Side-chain changes in a nanobody modelled against an Imm27 family immunity protein

The target is a bacterial Imm27 family immunity protein: MCTLENMDIDSTESEIVGEWIEQSAGKVVANHSCERIDWLVKYALKEISVNGDSWEILYQNPKDGAYWEMSYPSSHMHGGGPPKLSKLSSALAKEKYGASSNT

The starting nanobody, numbered sequentially like the target, is: QVQLVESGGGLVQAGGSLRLSCAASGYTFPFYFMGWYRQAPGKERELVAGILSVGDATYYADSVKGRFTISRDNAKNTVYLQMNSLKPEDTAVYYCAARESIVSPDLYWGQGTQVTVSS

Structure prediction before any mutation:
Amino acid sequence: MCTLENMDIDSTESEIVGEWIEQSAGKVVANHSCERIDWLVKYALKEISVNGDSWEILYQNPKDGAYWEMSYPSSHMHGGGPPKLSKLSSALAKEKYGASSNT
Amino acid sequence: QVQLVESGGGLVQAGGSLRLSCAASGYTFPFYFMGWYRQAPGKERELVAGILSVGDATYYADSVKGRFTISRDNAKNTVYLQMNSLKPEDTAVYYCAARESIVSPDLYWGQGTQVTVSS
């Protein structure tokens, strides 16, 4: 029905894992999770901080204050590989990025 | 018809510096990924440094960390690689690469620029 609801984070999710999948011989396409992550980081999440030692970016969901980290677990692939978006606890977000703790 | 054009390669003595540039045409929005790869004779092409449009997040291979700096100018659709403290081991053909978005895994490649570091 509403495409925005299909793209947004579900309250039960703790990670969204992008993948590049072989659709046919020699053809690789991004999965739906890649599209969700792209939409989320552009339109739904607020960028908080960047870990300059790696491709890691901290975001915060304005709807509930939860922290999410985008990372590239397959960075060895050409183009840095597909992204992953993972929920972080407030404690880890503060420790790793200096983010404010939820009070 | 995206085109990537590298420049700034050449011959330099060990300890010296070079700055590579890669200008993109045929695409006006920032690429999701831009990066530099290198390939020495007899070796596989390896990612040296990359930069993402999201948060301007950067990546460096361990062999170049602290010596190389990637940056970009989105207004010019250009990515730069500042290479300092060059070593003979850095000798390779350097290729610019770009990817449009998360949705498309395809890379565009430049034709390469030779970097030669003499001892």
């Amino acid at each position: 029905m509403c495409t925005l609801e299909n793209m947004d984070i579900d309250s039960t999710e703790s990670e969204i894992v992008g993948e590049w999948i072989e659709q046919s011989a020699g053809k690789v396409v991004a999965n739906h999770s890649c599209e969700r992550i792209d939409w989320l980081v552009k339109y739904a999440l607020k960028e908080i901080s960047v870990n300059g030692d790696s491709w890691e970016i901290l975001y915060q969901n304005p709807k509930d204050g939860a922290y999410w980290e985008m990372s590239y677990p397959s960075s060895h692939m050409h183009g840095g590989g597909p992204p992953k978006l993972s929920k972080l606890s407030s404690a880890l977000a503060k420790e790793k990025y200096g983010a404010s703790s939820n009070t | 018809q995206v085109q990537l054009v590298e420049s700034g390669g050449g011959l330099v003595q060990a300890g010296g510096s070079l700055r590579l540039s890669c200008a993109a045409s045929g695409y006006t929005f920032p690429f999701y990924f831009m990066g530099w790869y290198r390939q020495a004779p007899g070796k596989e092409r390896e990612l040296v440094a990359g930069i993402l449009s999201v948060g301007d997040a950067t990546y460096y291979a361990d062999s170049v960390k602290g010596r190389f700096t990637i940056s970009r100018d989105n207004a010019k659709n250009t990515v730069y690689l500042q290479m300092n403290s060059l070593k003979p081991e850095d000798t390779a053909v350097y290729y610019c690469a770009a990817r449009e978005s998360i949705v498309s895994p395809d890379l565009y490649w430049g034709q390469g620029t030779q970097v030669t570091v003499s001892s």

All structures and effects here are computed, with no assay behind them.

In the Ile102Met variant, predicted recognition of the target is intact. Ile102, in the binder's CDR3, lies against target Asp38 and Pro83. The longer methionine keeps both and also reaches Ile37 and Met70, to no evident benefit. The starting design remains the reference, the best design so far, on which each variant is built and judged.

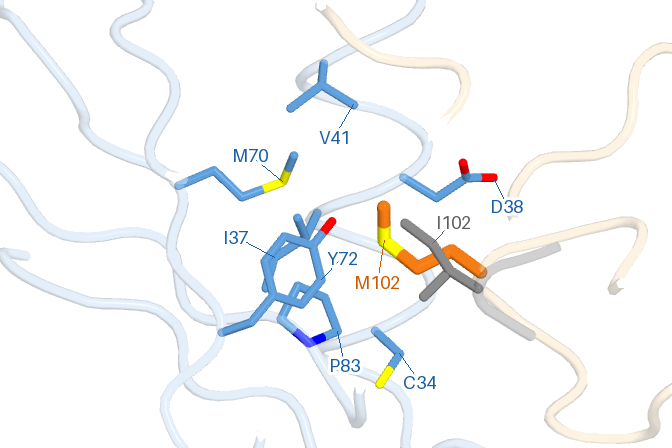
Ile102Met, with the old side chain gray, the new one orange, and target residues including Ile37, Asp38, Met70 and Pro83 blue. Dashes in these pictures mark polar contacts in a single prediction; some don't hold up in repeat predictions, and the text doesn't count them.

Should Gly55Arg be made, recognition is predicted to continue essentially unaltered. This CDR2 glycine only grazes target Glu47 and Val50. Arginine could in principle pair with the glutamate, but the variant's pose is too uncertain to tell, and the change is left behind.

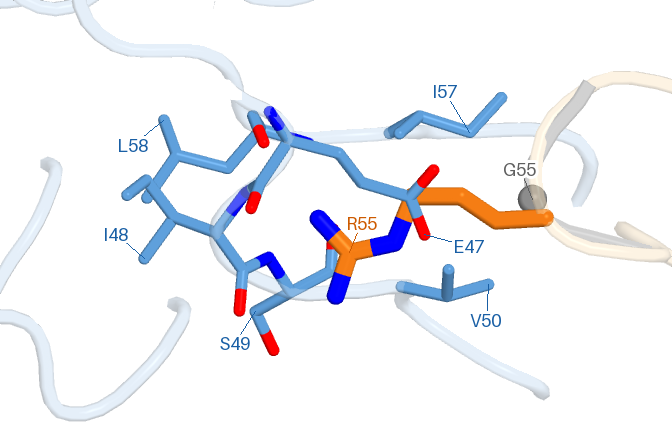
Gly55Arg laid onto the reference pose, near target Glu47, Val50 and Ile57.

Once Gly55Leu is introduced, the nanobody is modelled as neither a tighter nor a weaker binder. Leucine settles against target Val50 and Ile57, a chemically reasonable match that brings no advantage. Glycine stays.

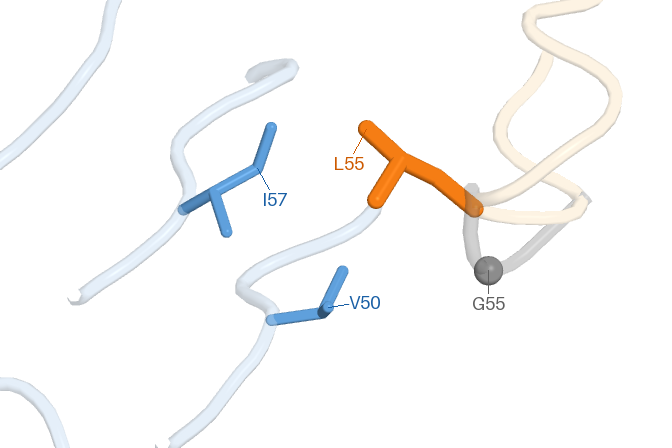
Gly55Leu with target Val50 and Ile57, the old binder laid onto the new pose.

By prediction, Thr58His makes little difference to binding. Both residues at this CDR2 position hydrogen-bond to target Trp55 through the backbone, which may explain why the side chain can be exchanged. The reference stands.

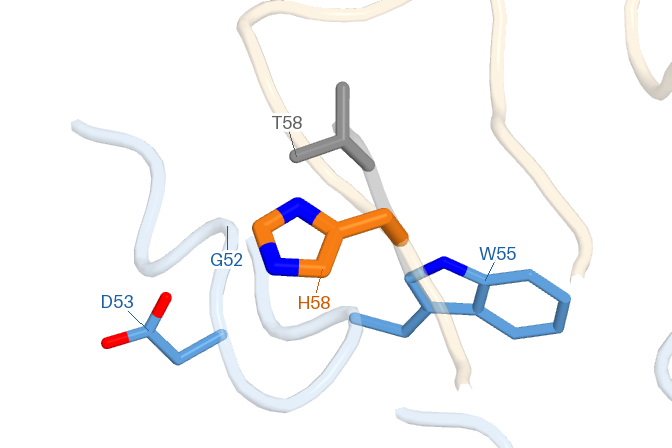
Thr58His beside target Gly52, Asp53 and Trp55.

Under Ala57Glu + Pro105Trp, predicted binding is worse, and the pair is dropped. In the reference, CDR2 Ala57 touches target Trp55 and makes a backbone hydrogen bond to it, while CDR3 Pro105 rests on the strand residues Trp20, Val28 and Val29. The variant has no reliable pose. A charge at the first site or bulk at the second could be responsible.

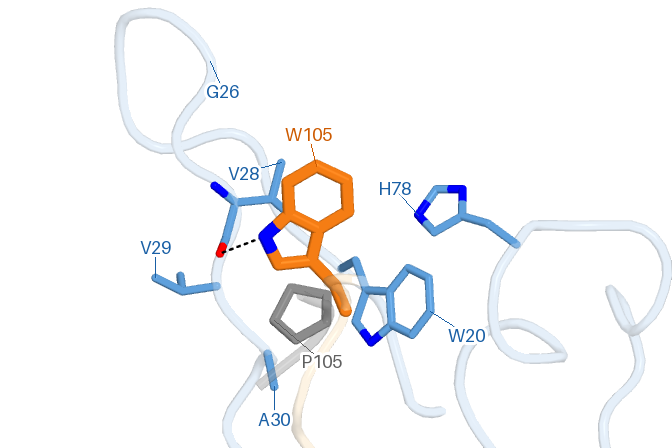
Pro105Trp near target Trp20, Val28, Val29 and His78.

In the Phe33Leu variant, modelled recognition is about the same. Phe33 in CDR1 spans target Trp55 and Gly79, whereas leucine reaches only Trp55. The aromatic ring appears dispensable, although the reference keeps it.

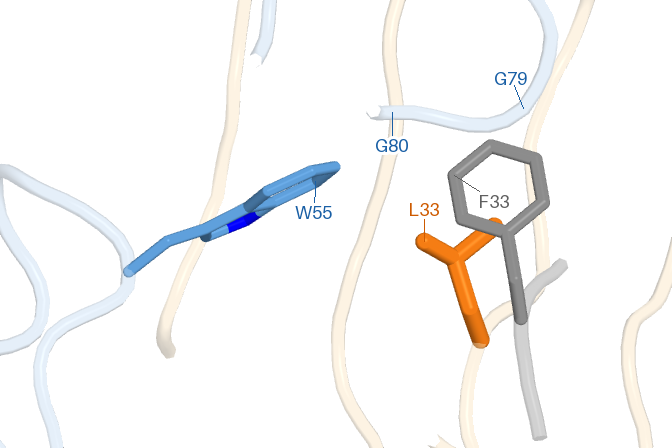
Phe33Leu with target Trp55, Gly79 and Gly80.

Should Pro105Val be made, predicted recognition improves greatly, and this variant becomes the reference. Valine preserves the packing on target Trp20, Val28 and Val29 and adds a backbone hydrogen bond to His78. Proline lacks an amide hydrogen, so valine plausibly supplies a donor while remaining compact and nonpolar. Elsewhere, binder Gly55 and Arg99 gain hydrogen bonds to target Glu47 and Gly81 respectively, and binder Trp109 loses contact with His78.

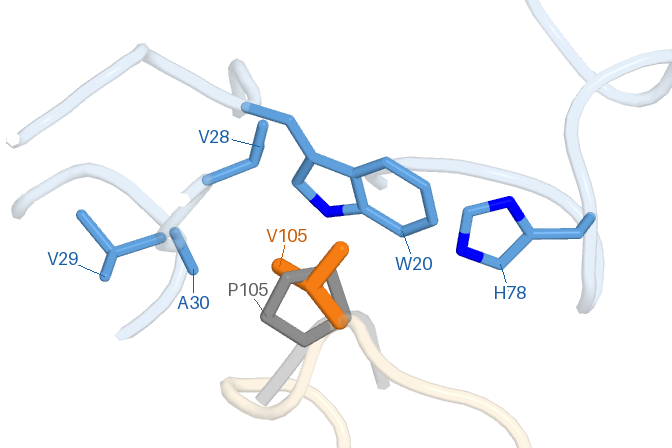
Pro105Val with target Trp20, Val28, Val29, Ala30 and His78.

Once Phe33Tyr is introduced, the computed binding is neither tighter nor weaker, and phenylalanine stays. Tyrosine covers the same target Trp55 and Gly79. The recently gained bonds to target Glu47 and Gly81 disappear, suggesting that neither is essential.

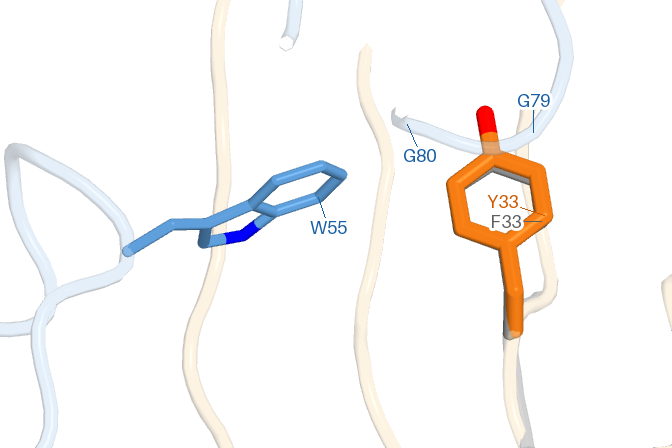
Phe33Tyr with target Trp55, Gly79 and Gly80.

As modelled, Thr58Ile + Arg99His is a large loss for binding and is set aside. In the reference, Thr58 only skims the target's Gly52 to Trp55 stretch, but CDR3 Arg99 lies on Trp20 and hydrogen-bonds to the backbone of Gly79 and Gly81. Histidine is probably too short to do the same. With two changes and no dependable pose, however, the cause remains open.

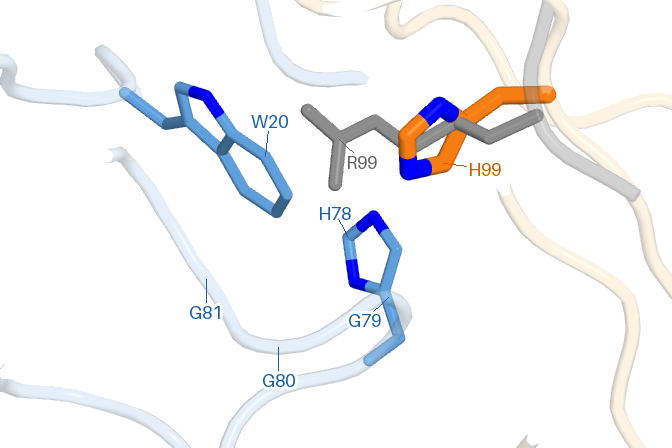
Arg99His near target Trp20 and the His78 to Gly81 loop.

Under Leu52Ala, predicted binding is far worse. Leu52 in CDR2 fits against two target aromatics, Trp55 and Tyr72. Alanine holds no stable contact, and binder Ala57 also loses its backbone bond to Trp55. Leucine, which is retained, seems to supply the nonpolar bulk that seats this loop.

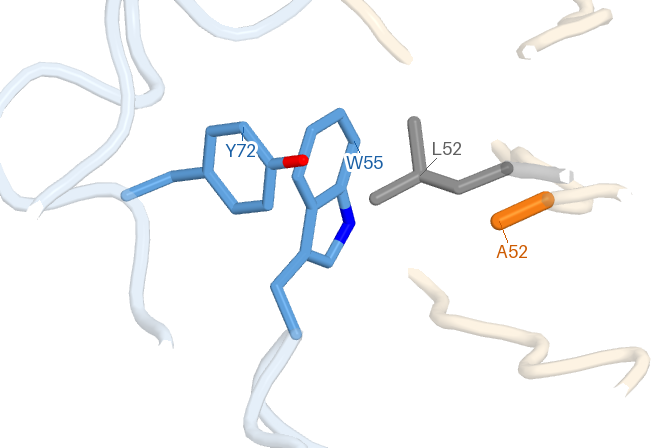
Leu52Ala with target Trp55 and Tyr72.

In the Val54Leu + Thr58Val variant, predicted recognition is better, and both changes enter the reference. Where CDR2 Val54 only brushes the target, leucine reaches the nonpolar Ile57 and Met70. Val58 draws closer than threonine, touching target Asp53 and forming a backbone-to-backbone hydrogen bond with Ser54. Binder Val103 also gains contact with target Asp38. Neither change can be credited alone.

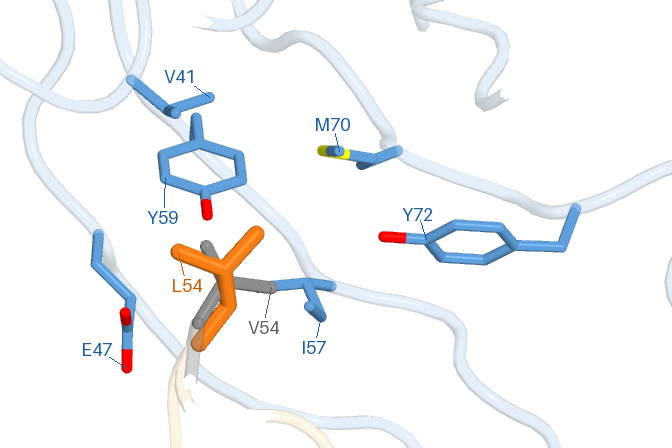
Val54Leu among target Val41, Glu47, Ile57, Tyr59, Met70 and Tyr72.

Should Ile51Leu be made, recognition is expected to stay much as it is. Both isomers at this CDR2 position make only glancing contact with target Trp55, so isoleucine remains.

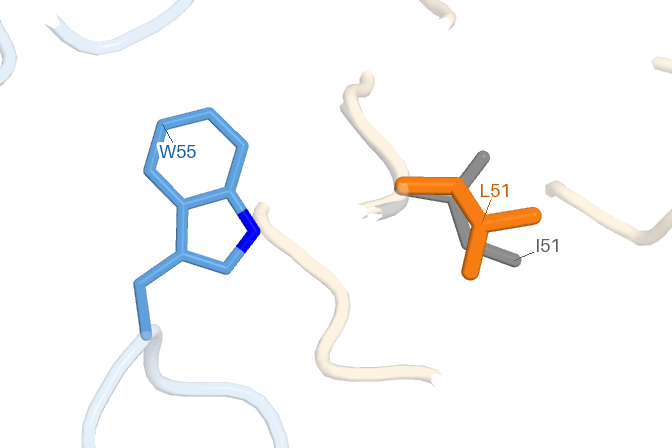
Ile51Leu beside target Trp55.

Once Gly50Ser is introduced, the nanobody becomes a much weaker binder in the prediction, and glycine is kept. Serine presses on target Trp55, which this CDR2 glycine scarcely meets. Meanwhile binder Leu47 loses Trp55, Val58 loses target Asp53, and Gly55 loses its bond to target Glu47. Despite new contacts elsewhere, even a small side chain here appears to disturb the fit around the tryptophan.

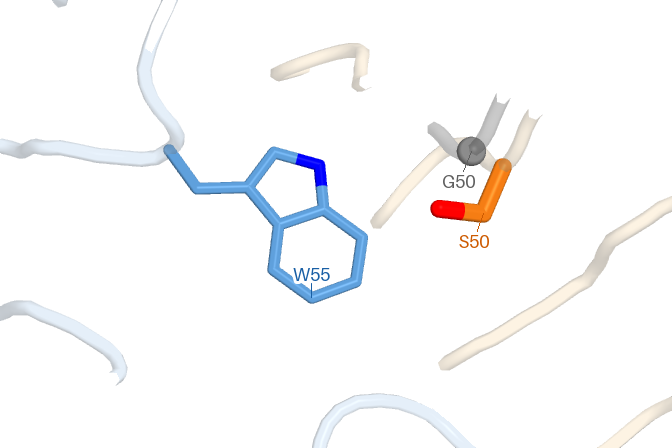
Gly50Ser beside target Trp55.

The computed verdict on Leu52Asn + Leu54Met is a large loss for binding, so both leucines stay. In the reference, Leu52 contacts target Trp55 and Tyr72, and Leu54 contacts Ile57 and Met70. The variant cannot be placed with confidence. Polar asparagine is the likelier cause, given the result with alanine at 52, but methionine is not tested separately.

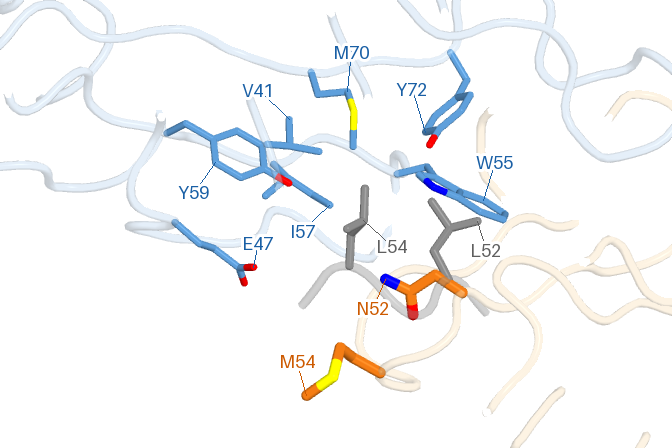
Leu52Asn + Leu54Met near target Trp55, Ile57, Met70 and Tyr72.

Under Tyr59Leu, predicted binding is far better, and the change joins the reference. Both side chains at this CDR2 position lie on target Trp55. Binder Leu107 gains contact with target Gly79, while Leu54 loses Met70. The smaller leucine may fit the tryptophan more comfortably, but the contacts do not explain so large an effect.

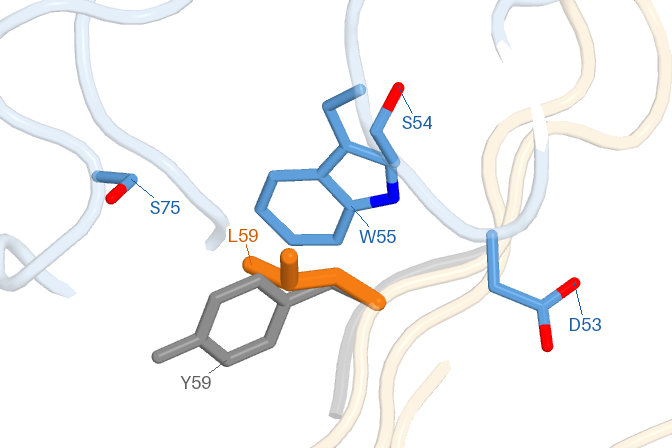
Tyr59Leu with target Asp53, Ser54, Trp55 and Ser75.

In the Leu107Thr variant, predicted recognition is intact. CDR3 Leu107 rests on target His78 and Gly79, which threonine hardly reaches, and binder Leu54 also slips from target Ile57. These contacts appear to contribute little, though the reference keeps leucine.

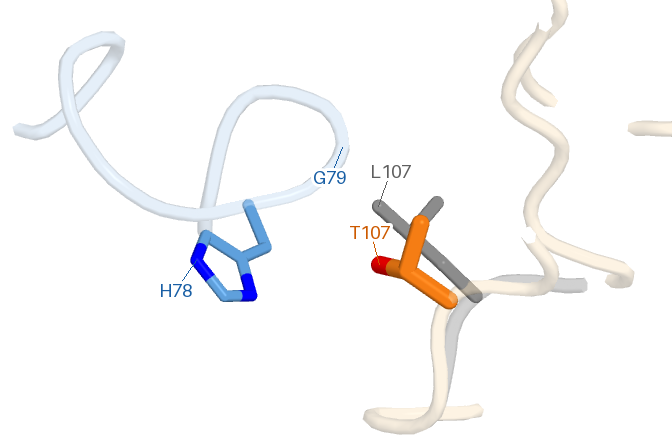
Leu107Thr with target His78 and Gly79.

Should Gly50Pro be made, predicted recognition deteriorates sharply, and glycine again stays. Like serine, proline makes contact with target Trp55. Binder Val58 and Tyr60 lose target Asp53, and the backbone bond to Ser54 goes too. Two chemically different replacements thus point to a need for empty space, or for glycine's backbone freedom.

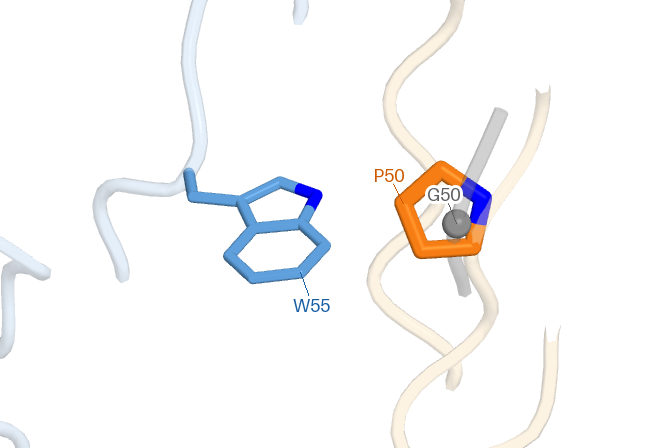
Gly50Pro beside target Trp55.

Once Phe29Gly + Leu107Thr is introduced, modelled binding is neither tighter nor weaker, and the pair is not adopted. Position 29 in CDR1 has no lasting target contact with either residue, and Thr107 again only skims target His78 and Gly79.

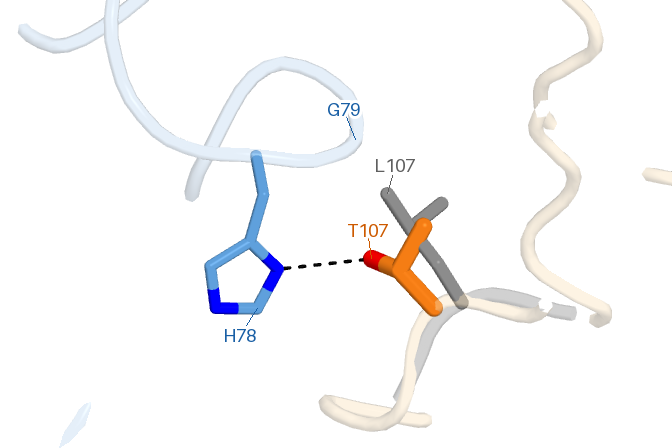
Leu107Thr with target His78 and Gly79.

The best design carries Val54Leu + Thr58Val + Tyr59Leu + Pro105Val. It has a confidently modelled interface and is predicted to bind far better than the start.

Its sequence is: QVQLVESGGGLVQAGGSLRLSCAASGYTFPFYFMGWYRQAPGKERELVAGILSLGDAVLYADSVKGRFTISRDNAKNTVYLQMNSLKPEDTAVYYCAARESIVSVDLYWGQGTQVTVSS

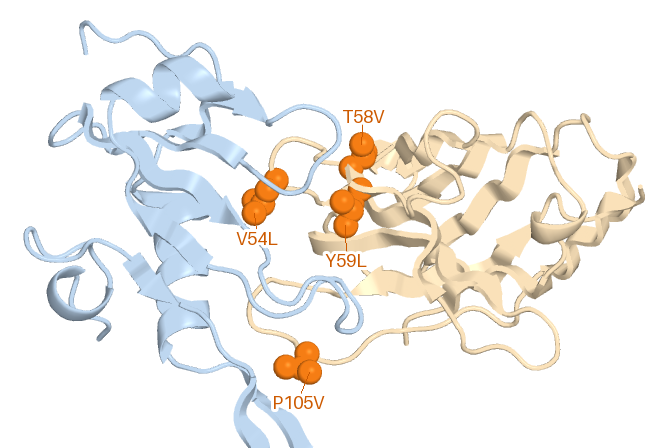
The final complex, with the target pale blue, the binder pale orange and the side chains that differ from the start as orange spheres.

Against this target, the predictions favor a close nonpolar fit around its Trp55. The binder does best with leucine at 52, bridging that ring and target Tyr72, leucine rather than tyrosine at 59, and glycine at 50. Binder Leu54 and Val58 are favored as a pair, meeting target Ile57 and the Asp53 and Ser54 loop segment.

In CDR3, the predictions favor a compact nonpolar residue with a free backbone amide at 105, where valine covers target Trp20, Val28 and Val29 and bonds to His78. Binder Arg99, which reaches the target's glycine-rich loop, is prudent to keep, although its role is never isolated. Binder positions 33, 51, 55, 102 and 107 tolerate the replacements tried, and added contact alone is no guarantee of a predicted gain. The changes to avoid are a side chain at 50, a loss of nonpolar bulk at 52, and the combinations Ala57Glu + Pro105Trp, Thr58Ile + Arg99His and Leu52Asn + Leu54Met.